# Editing a nanobody against a Mangrovimonas T9SS sorting domain

The target was a T9SS type A sorting domain-containing protein from Mangrovimonas sp.

Target sequence: MKIKCYYQNQELTVSSQNTITAIHIYDLNGKVFYAIEPKKNNLTISLIDFNMASSVYIVKVQTQQGNFYKKFFVDKRFN

Starting nanobody, numbered sequentially along the chain: EVQLVESGGGVVQPGGSLRLSCVASRITFSIAPLAWYRQTPGNQRDWLATITVVNNTNYADSVKGRFTVSRDNAKNTVYLQMNSLRPEDTALYYCRDGVSSYWGQGTLVTVSS

Folding the sequences together gives this model.
Amino acid sequence: MKIKCYYQNQELTVSSQNTITAIHIYDLNGKVFYAIEPKKNNLTISLIDFNMASSVYIVKVQTQQGNFYKKFFVDKRFN
Amino acid sequence: EVQLVESGGGVVQPGGSLRLSCVASRITFSIAPLAWYRQTPGNQRDWLATITVVNNTNYADSVKGRFTVSRDNAKNTVYLQMNSLRPEDTALYYCRDGVSSYWGQGTLVTVSS
């Protein structure tokens, strides 16, 4: 299972060999901020639109072959 | 790709109310957050409010207490209820979901005597 997931330029980019069935983004309290069922191998999510607080967030990438988790930092000052 | 359509704008007197709607054509708002923006000529777009997938809300100080964002999953619609409108609220209003590449046409709100 190969998943490429990174946050740059206020965009979260996800690429997977397997079809991505869901992407969830959680805040530090475990609350879901973003959820989508893309049914694609590649997706870019622009987070600049939501005025998110500066903080660490967790992205969960679901595929039929497993889940992938990554922490990323949103810095409101670069909006 | 999700297509968002803003509607509900119009002309209203100061102190009046309007409810704006944001409708998605391909994805339900039960699984995506939505942000509202507005823009006046010659200025950048201003963030107003965000509603999360679990209905947590956050507002810009300029509209807090006057504007309320809400979601109706049965209608696949997110609303912006605008109360106590002021002339400075006159703007073109937009909604965003984080995946659309383009801004919609927006819906125009005019607050004047």

All structures and outcomes here were predicted by computation, and none was measured experimentally.

## Design 1: V53L/D97E

V53L/D97E came out behind the starting sequence in the prediction. The edits lengthened one side chain in CDR2 and one in CDR3 without changing their chemistry. Neither nanobody was placed reliably on the target, so contacts could not explain the difference.

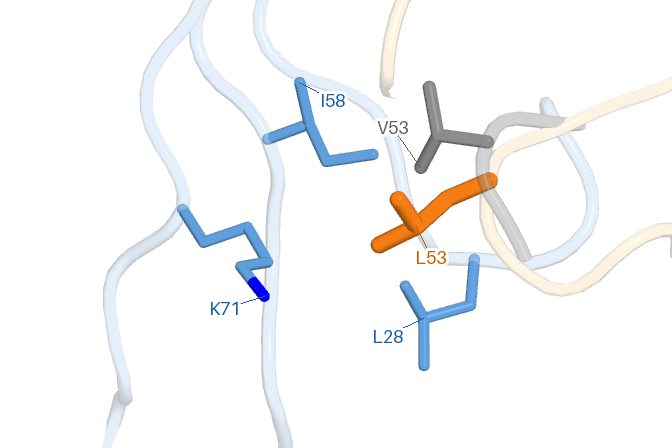
V53L near target Leu28, Ile58 and Lys71, with the old binder laid onto the new pose, the old side chain gray, the new one orange and target residues blue. The close-ups each come from a single predicted structure, whose polar contacts are dashed; only those that persist from model to model count as bonds in the text.

## Design 2: I31L/V54M

With I31L/V54M, predicted binding was reduced. These hydrophobic swaps in CDR1 and CDR2 left the binding position unresolved, and the starting nanobody remained the parent sequence.

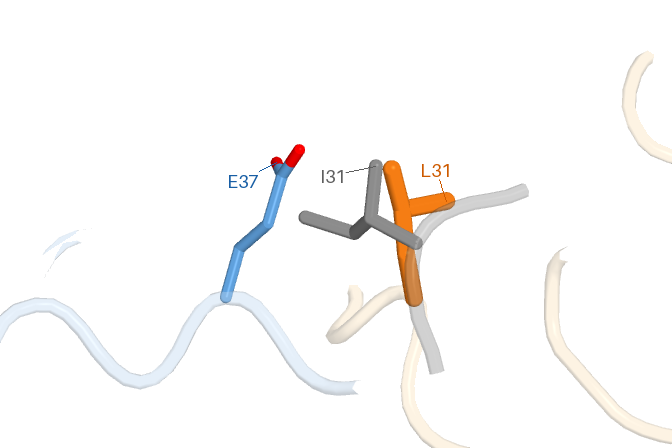
I31L beside target Glu37, with the old binder laid onto the new pose.

## Design 3: N58S/G98R

N58S/G98R also fell behind in the prediction. It shortened a polar CDR2 residue and replaced a flexible CDR3 glycine with a large cation, again with no dependable complex to interpret.

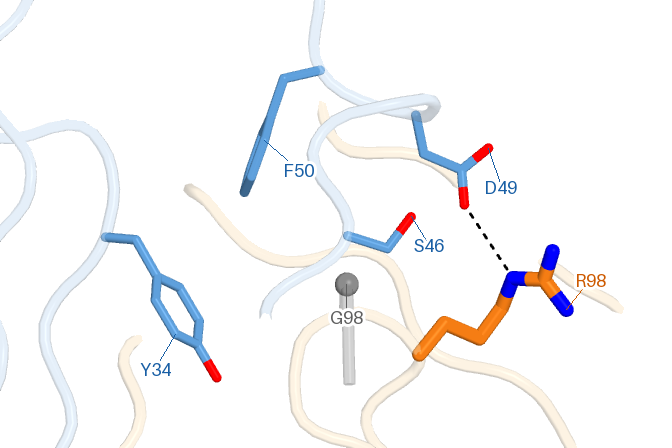
G98R with target Tyr34, Ser46, Asp49 and Phe50.

## Design 4: P33T

P33T improved predicted binding and became the parent sequence. A defined interface appeared, in which Thr33 of CDR1 rested against target Tyr34 and Phe50. Both its backbone and its side chain hydrogen-bonded to the backbone of target Ala35.

Proline has neither a backbone NH nor a hydroxyl. Threonine supplies both, which probably let the loop pair with this target strand.

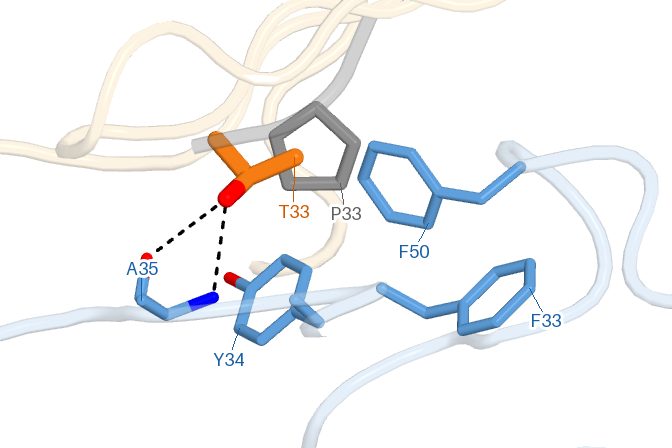
P33T with target Phe33, Tyr34, Ala35 and Phe50.

## Design 5: T52K

T52K came out far behind in the prediction. Thr52 in CDR2 had lain against target Val32, whereas the lysine variant had no reliable placement. A long, charged side chain may have fitted poorly on that nonpolar surface, next to target Lys31.

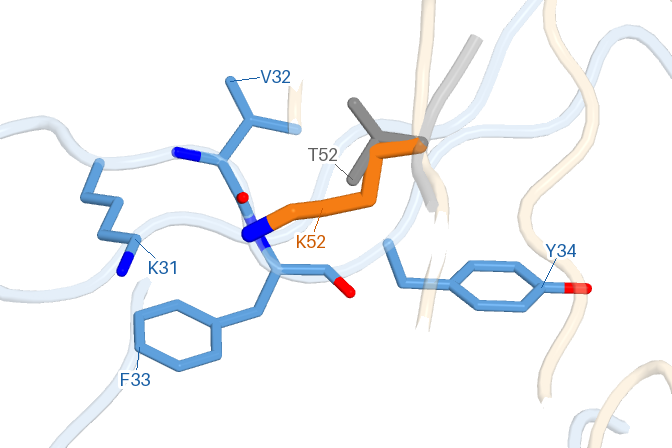
T52K laid onto the earlier design's pose, with target Lys31, Val32, Phe33 and Tyr34.

## Design 6: T33M/N55G

Predicted binding dropped sharply with T33M/N55G, and the complex became uncertain. Asn55 in CDR2 had made no lasting contact, while binder Thr33 had engaged target Tyr34, Ala35 and Phe50. Losing the threonine was the likelier cause, though this pair could not establish that.

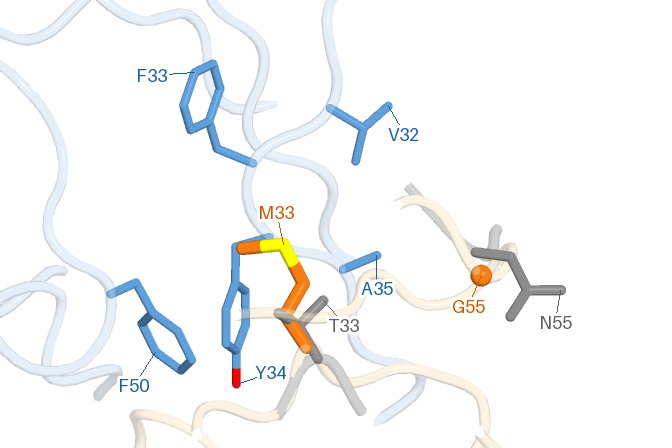
T33M/N55G laid onto the earlier design's pose, with target Val32, Phe33, Tyr34, Ala35 and Phe50.

## Design 7: T50Y/T52I

T50Y/T52I reduced predicted binding. In the parent sequence's CDR2, Thr50 grazed target Phe50 and Thr52 met target Val32. With larger, more hydrophobic replacements, no clear pose remained. Crowding was plausible, but either edit could have been responsible.

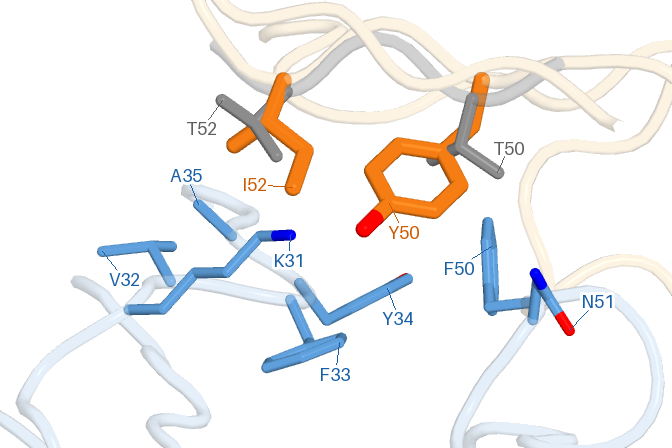
T50Y/T52I with the target stretch from Lys31 to Ala35, plus Phe50 and Asn51.

## Design 8: I31E

I31E finished behind in the prediction. Ile31 in CDR1 had shared a backbone hydrogen bond with target Glu37, and the variant could not be positioned with confidence. Glutamate can make the same backbone bond, so repulsion between the two acids was a reasonable suspect.

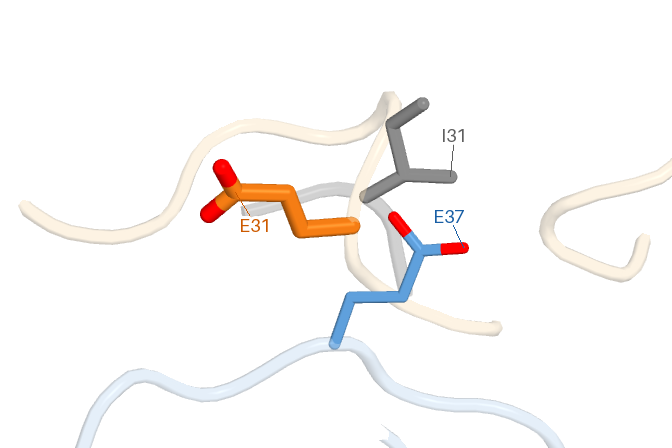
I31E beside target Glu37.

## Design 9: A32Y/N58R

A32Y/N58R came out far ahead in the prediction and became the parent sequence. In CDR1, Ala32 had touched only target Ile36, whereas Tyr32 spread along target Ala35, Ile36 and Glu37 and hydrogen-bonded to the glutamate. In CDR2, Asn58 had bonded to target Lys31. Arg58 instead lay against target Phe33 and bonded to the backbone of target Phe50 and Asn51.

Binder Phe29 also gained contact with target Ile36 and Glu37, while binder Thr33 lost its backbone pairing with target Ala35 but kept its side-chain bond. Both new residues combine a broad surface with hydrogen-bond donors, which likely suited these sites. Their separate contributions were not tested.

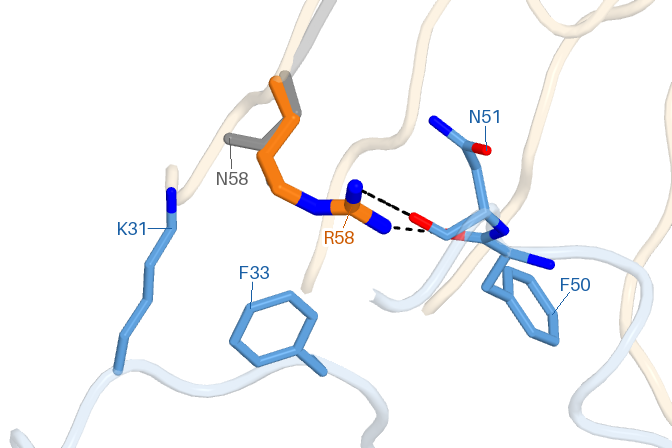
N58R with target Lys31, Phe33, Phe50 and Asn51.

## Design 10: T33Y/V53R

T33Y/V53R greatly reduced predicted binding, leaving no trustworthy pose. Binder Thr33 had fitted against target Tyr34 and Phe50, and binder Val53 against target Ala35. Both replacements were much bulkier, and either might have pushed its loop off the target strand.

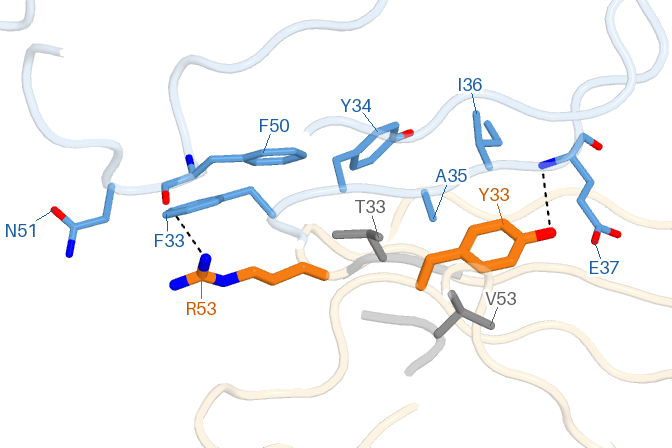
T33Y/V53R with the target stretch from Phe33 to Glu37, plus Phe50 and Asn51.

## Design 11: D97A

D97A landed far behind in the prediction, and the pose became unreliable. Asp97 in CDR3 had bonded to target Tyr34 through its backbone, which alanine could also do. The contacts therefore did not explain the loss, although the polar side chain may have helped shape the loop.

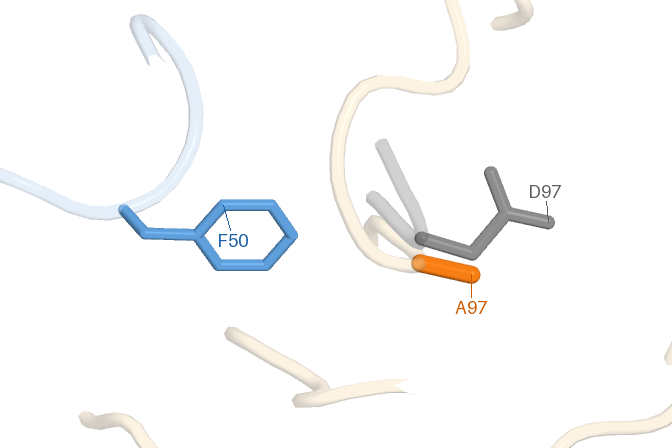
D97A laid onto the earlier design's pose, with target Phe50.

## Design 12: T33M

With T33M alone, predicted binding was greatly reduced. Binder Met33 still touched target Tyr34 and Phe50 and reached target Phe33 too, but the hydrogen bond to the backbone of target Ala35 was gone. Extra nonpolar contact apparently could not replace a small side chain with a well-placed hydroxyl.

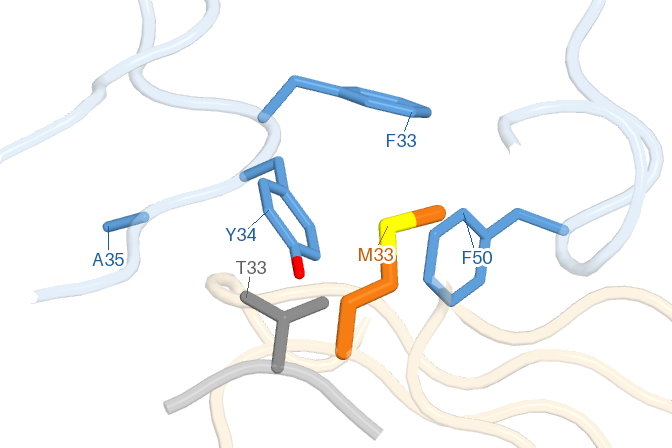
T33M with target Phe33, Tyr34, Ala35 and Phe50.

## Design 13: V54E/G98P

V54E/G98P came out far behind in the prediction, without a settled complex. Val54 in CDR2 had contacted target Val32, and Gly98 in CDR3 had paired backbone to backbone with target Ser46. One edit added a charge and the other stiffened a loop, and this design could not separate their effects.

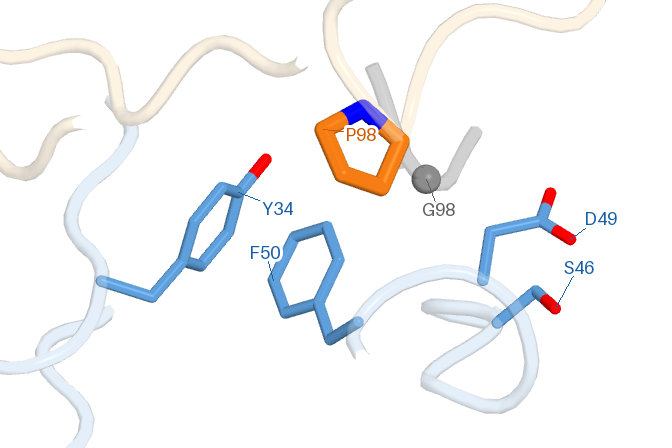
G98P with target Tyr34, Ser46, Asp49 and Phe50.

## Design 14: G98P

G98P by itself also cut predicted binding sharply and left the pose uncertain, so it was enough to account for the previous result. Proline removes the backbone NH and restricts the chain's angles, which probably prevented the pairing that binder Gly98 had made with target Ser46.

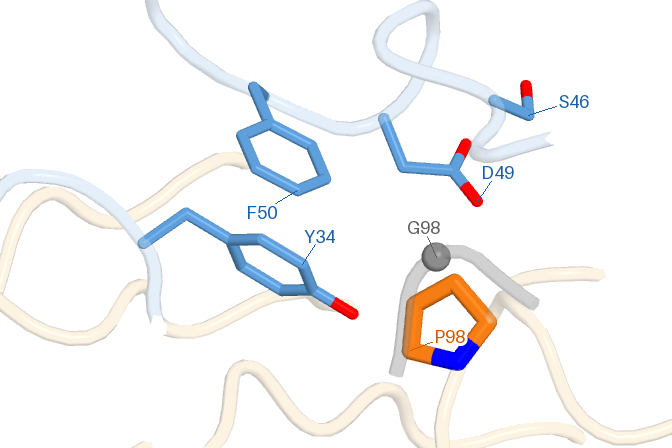
G98P and the surrounding target residues Tyr34, Ser46, Asp49 and Phe50.

## Design 15: T33M/S100T

T33M/S100T trailed the parent sequence in the prediction. Binder Met33 again touched target Phe33, Tyr34 and Phe50 without the threonine's hydrogen bond, and binder Val53 gained contact with target Tyr34. The loss was milder than with T33M alone. Any help from S100T was presumably indirect, since neither residue at that CDR3 position held a contact with the target.

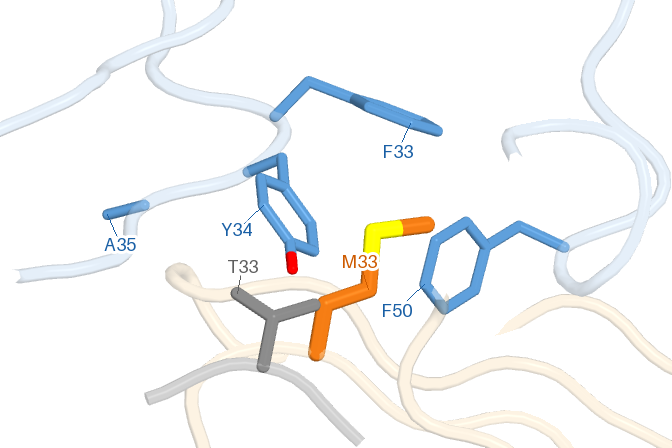
T33M among target Phe33, Tyr34, Ala35 and Phe50.

## Design 16: T33M/N56S

For T33M/N56S, predicted binding was greatly reduced. Binder Met33 made the same trade of a hydrogen bond for aromatic contact. In CDR2, the shorter Ser56 gave up the contact Asn56 had with target Lys31, and binder Phe29 lost touch with target Pro38. T33M alone had already caused a large drop, so the cost of N56S was unclear.

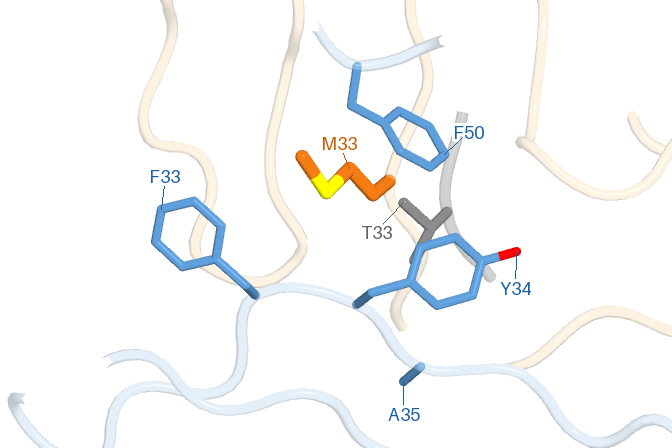
T33M beside target Phe33, Tyr34, Ala35 and Phe50.

## Design 17: F29L/V54E

F29L/V54E came out ahead in the prediction and became the parent sequence. Phe29 in CDR1 had covered target Ile36, Glu37 and Pro38, while Leu29 only brushed Glu37. Binder Glu54 kept the valine's contact with target Val32, added a hydrogen bond to that residue's backbone and reached target Lys31.

An acid near a lysine is chemically favorable, so V54E was a plausible source of the gain, though neither edit was tried alone. The result also supported proline as the problem in design 13.

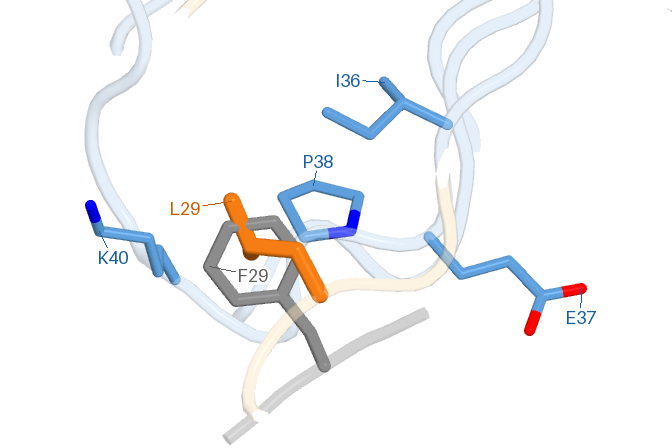
F29L with target Ile36, Glu37, Pro38 and Lys40.

## Design 18: L29G/G98H

L29G/G98H fell far behind in the prediction and had no well-defined placement. Binder Leu29 had made little contact, but the backbone of binder Gly98 had bonded to target Ser46 and Asp49. As with proline, a side chain at position 98 may have obstructed that close approach. A glycine at 29 could also have loosened CDR1.

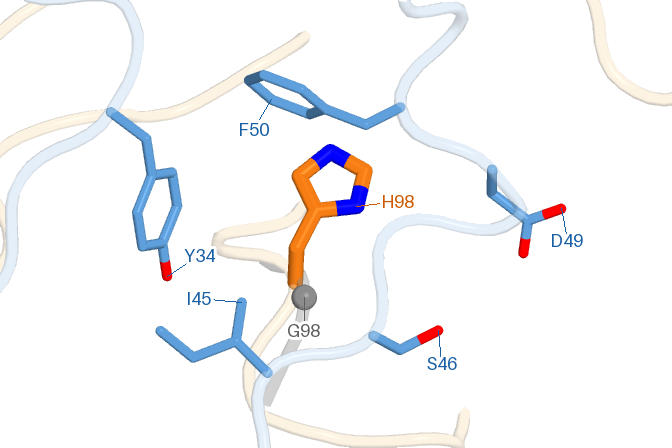
G98H with target Tyr34, Ile45, Ser46, Asp49 and Phe50.

## Design 19: L29T/D97H

L29T/D97H reduced predicted binding. Binder Thr29 met target Ile36 and Pro38 in place of the leucine's light touch on Glu37. Binder His97 kept the backbone bond to target Tyr34 and removed a negative charge close to target Asp49, while binder Val99 gained contact with target Leu43.

However, binder Thr50 lost its bond to the backbone of target Phe50, and binder Glu54 lost both its contact with target Lys31 and its bond to target Val32. Those CDR2 losses may have outweighed the gains, and could not be assigned to either edit.

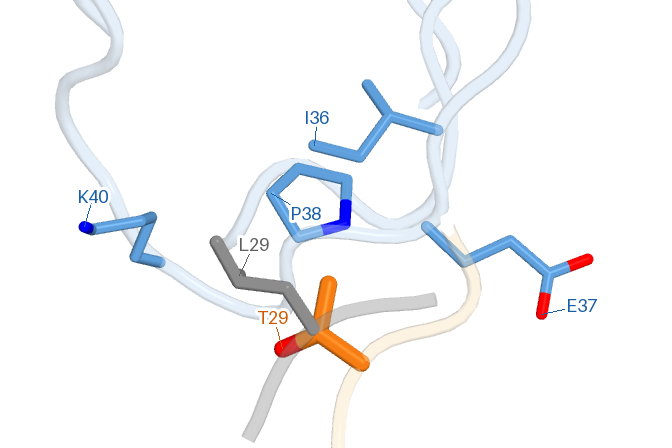
L29T with target Ile36, Glu37, Pro38 and Lys40.

## What this target wants from a binder

The best sequence was design 17, carrying F29L/A32Y/P33T/V54E/N58R. It came out far ahead of the start in the prediction, with moderate confidence in its interface.

Final sequence: EVQLVESGGGVVQPGGSLRLSCVASRITLSIYTLAWYRQTPGNQRDWLATITVENNTRYADSVKGRFTVSRDNAKNTVYLQMNSLRPEDTALYYCRDGVSSYWGQGTLVTVSS

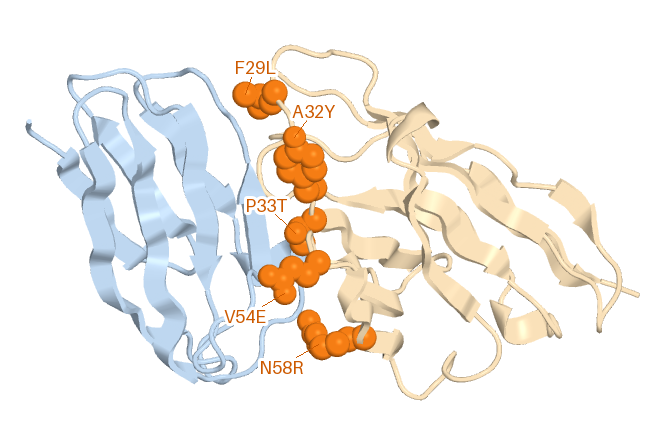
The whole final complex, with the target pale blue, the binder pale orange and side chains that differ from the start as orange spheres.

The predictions favored a binder that covered the target stretch from Lys31 to Glu37 and the patch around Asp49 and Phe50, combining nonpolar contact with hydrogen bonds to the target's backbone.

In CDR1, the clearest preference was a small, hydroxyl-bearing threonine at 33. In the final model it lay against target Tyr34 and Phe50, with its hydrogen bond now going to the backbone of target Phe33. Hydrophobic Ile31 and aromatic Tyr32 of the binder covered target Ile36 and Ala35, respectively.

In CDR2, the predictions favored compact residues at 50, 52 and 53, an acid at 54 near target Lys31, and a long hydrogen-bond donor at 58 reaching the backbone of target Phe50 and Asn51. The edits at 32, 54 and 58 were supported only as members of pairs.

In CDR3, they favored keeping Gly98 against target Ser46 and keeping Asp97, despite its closeness to target Asp49. That target aspartate formed a salt bridge with binder Arg96, and binder Val99 covered target Ile36 and Ile45. Framework Tyr37 and Trp47 met target Asp49 and Asn51, respectively, though these last four binder positions were never edited.

The single changes the predictions argued against were proline or methionine at binder position 33, glutamate at 31, lysine at 52, alanine at 97 and proline at 98. Extra contact did not help when it came at the expense of hydrogen bonds to the target's backbone.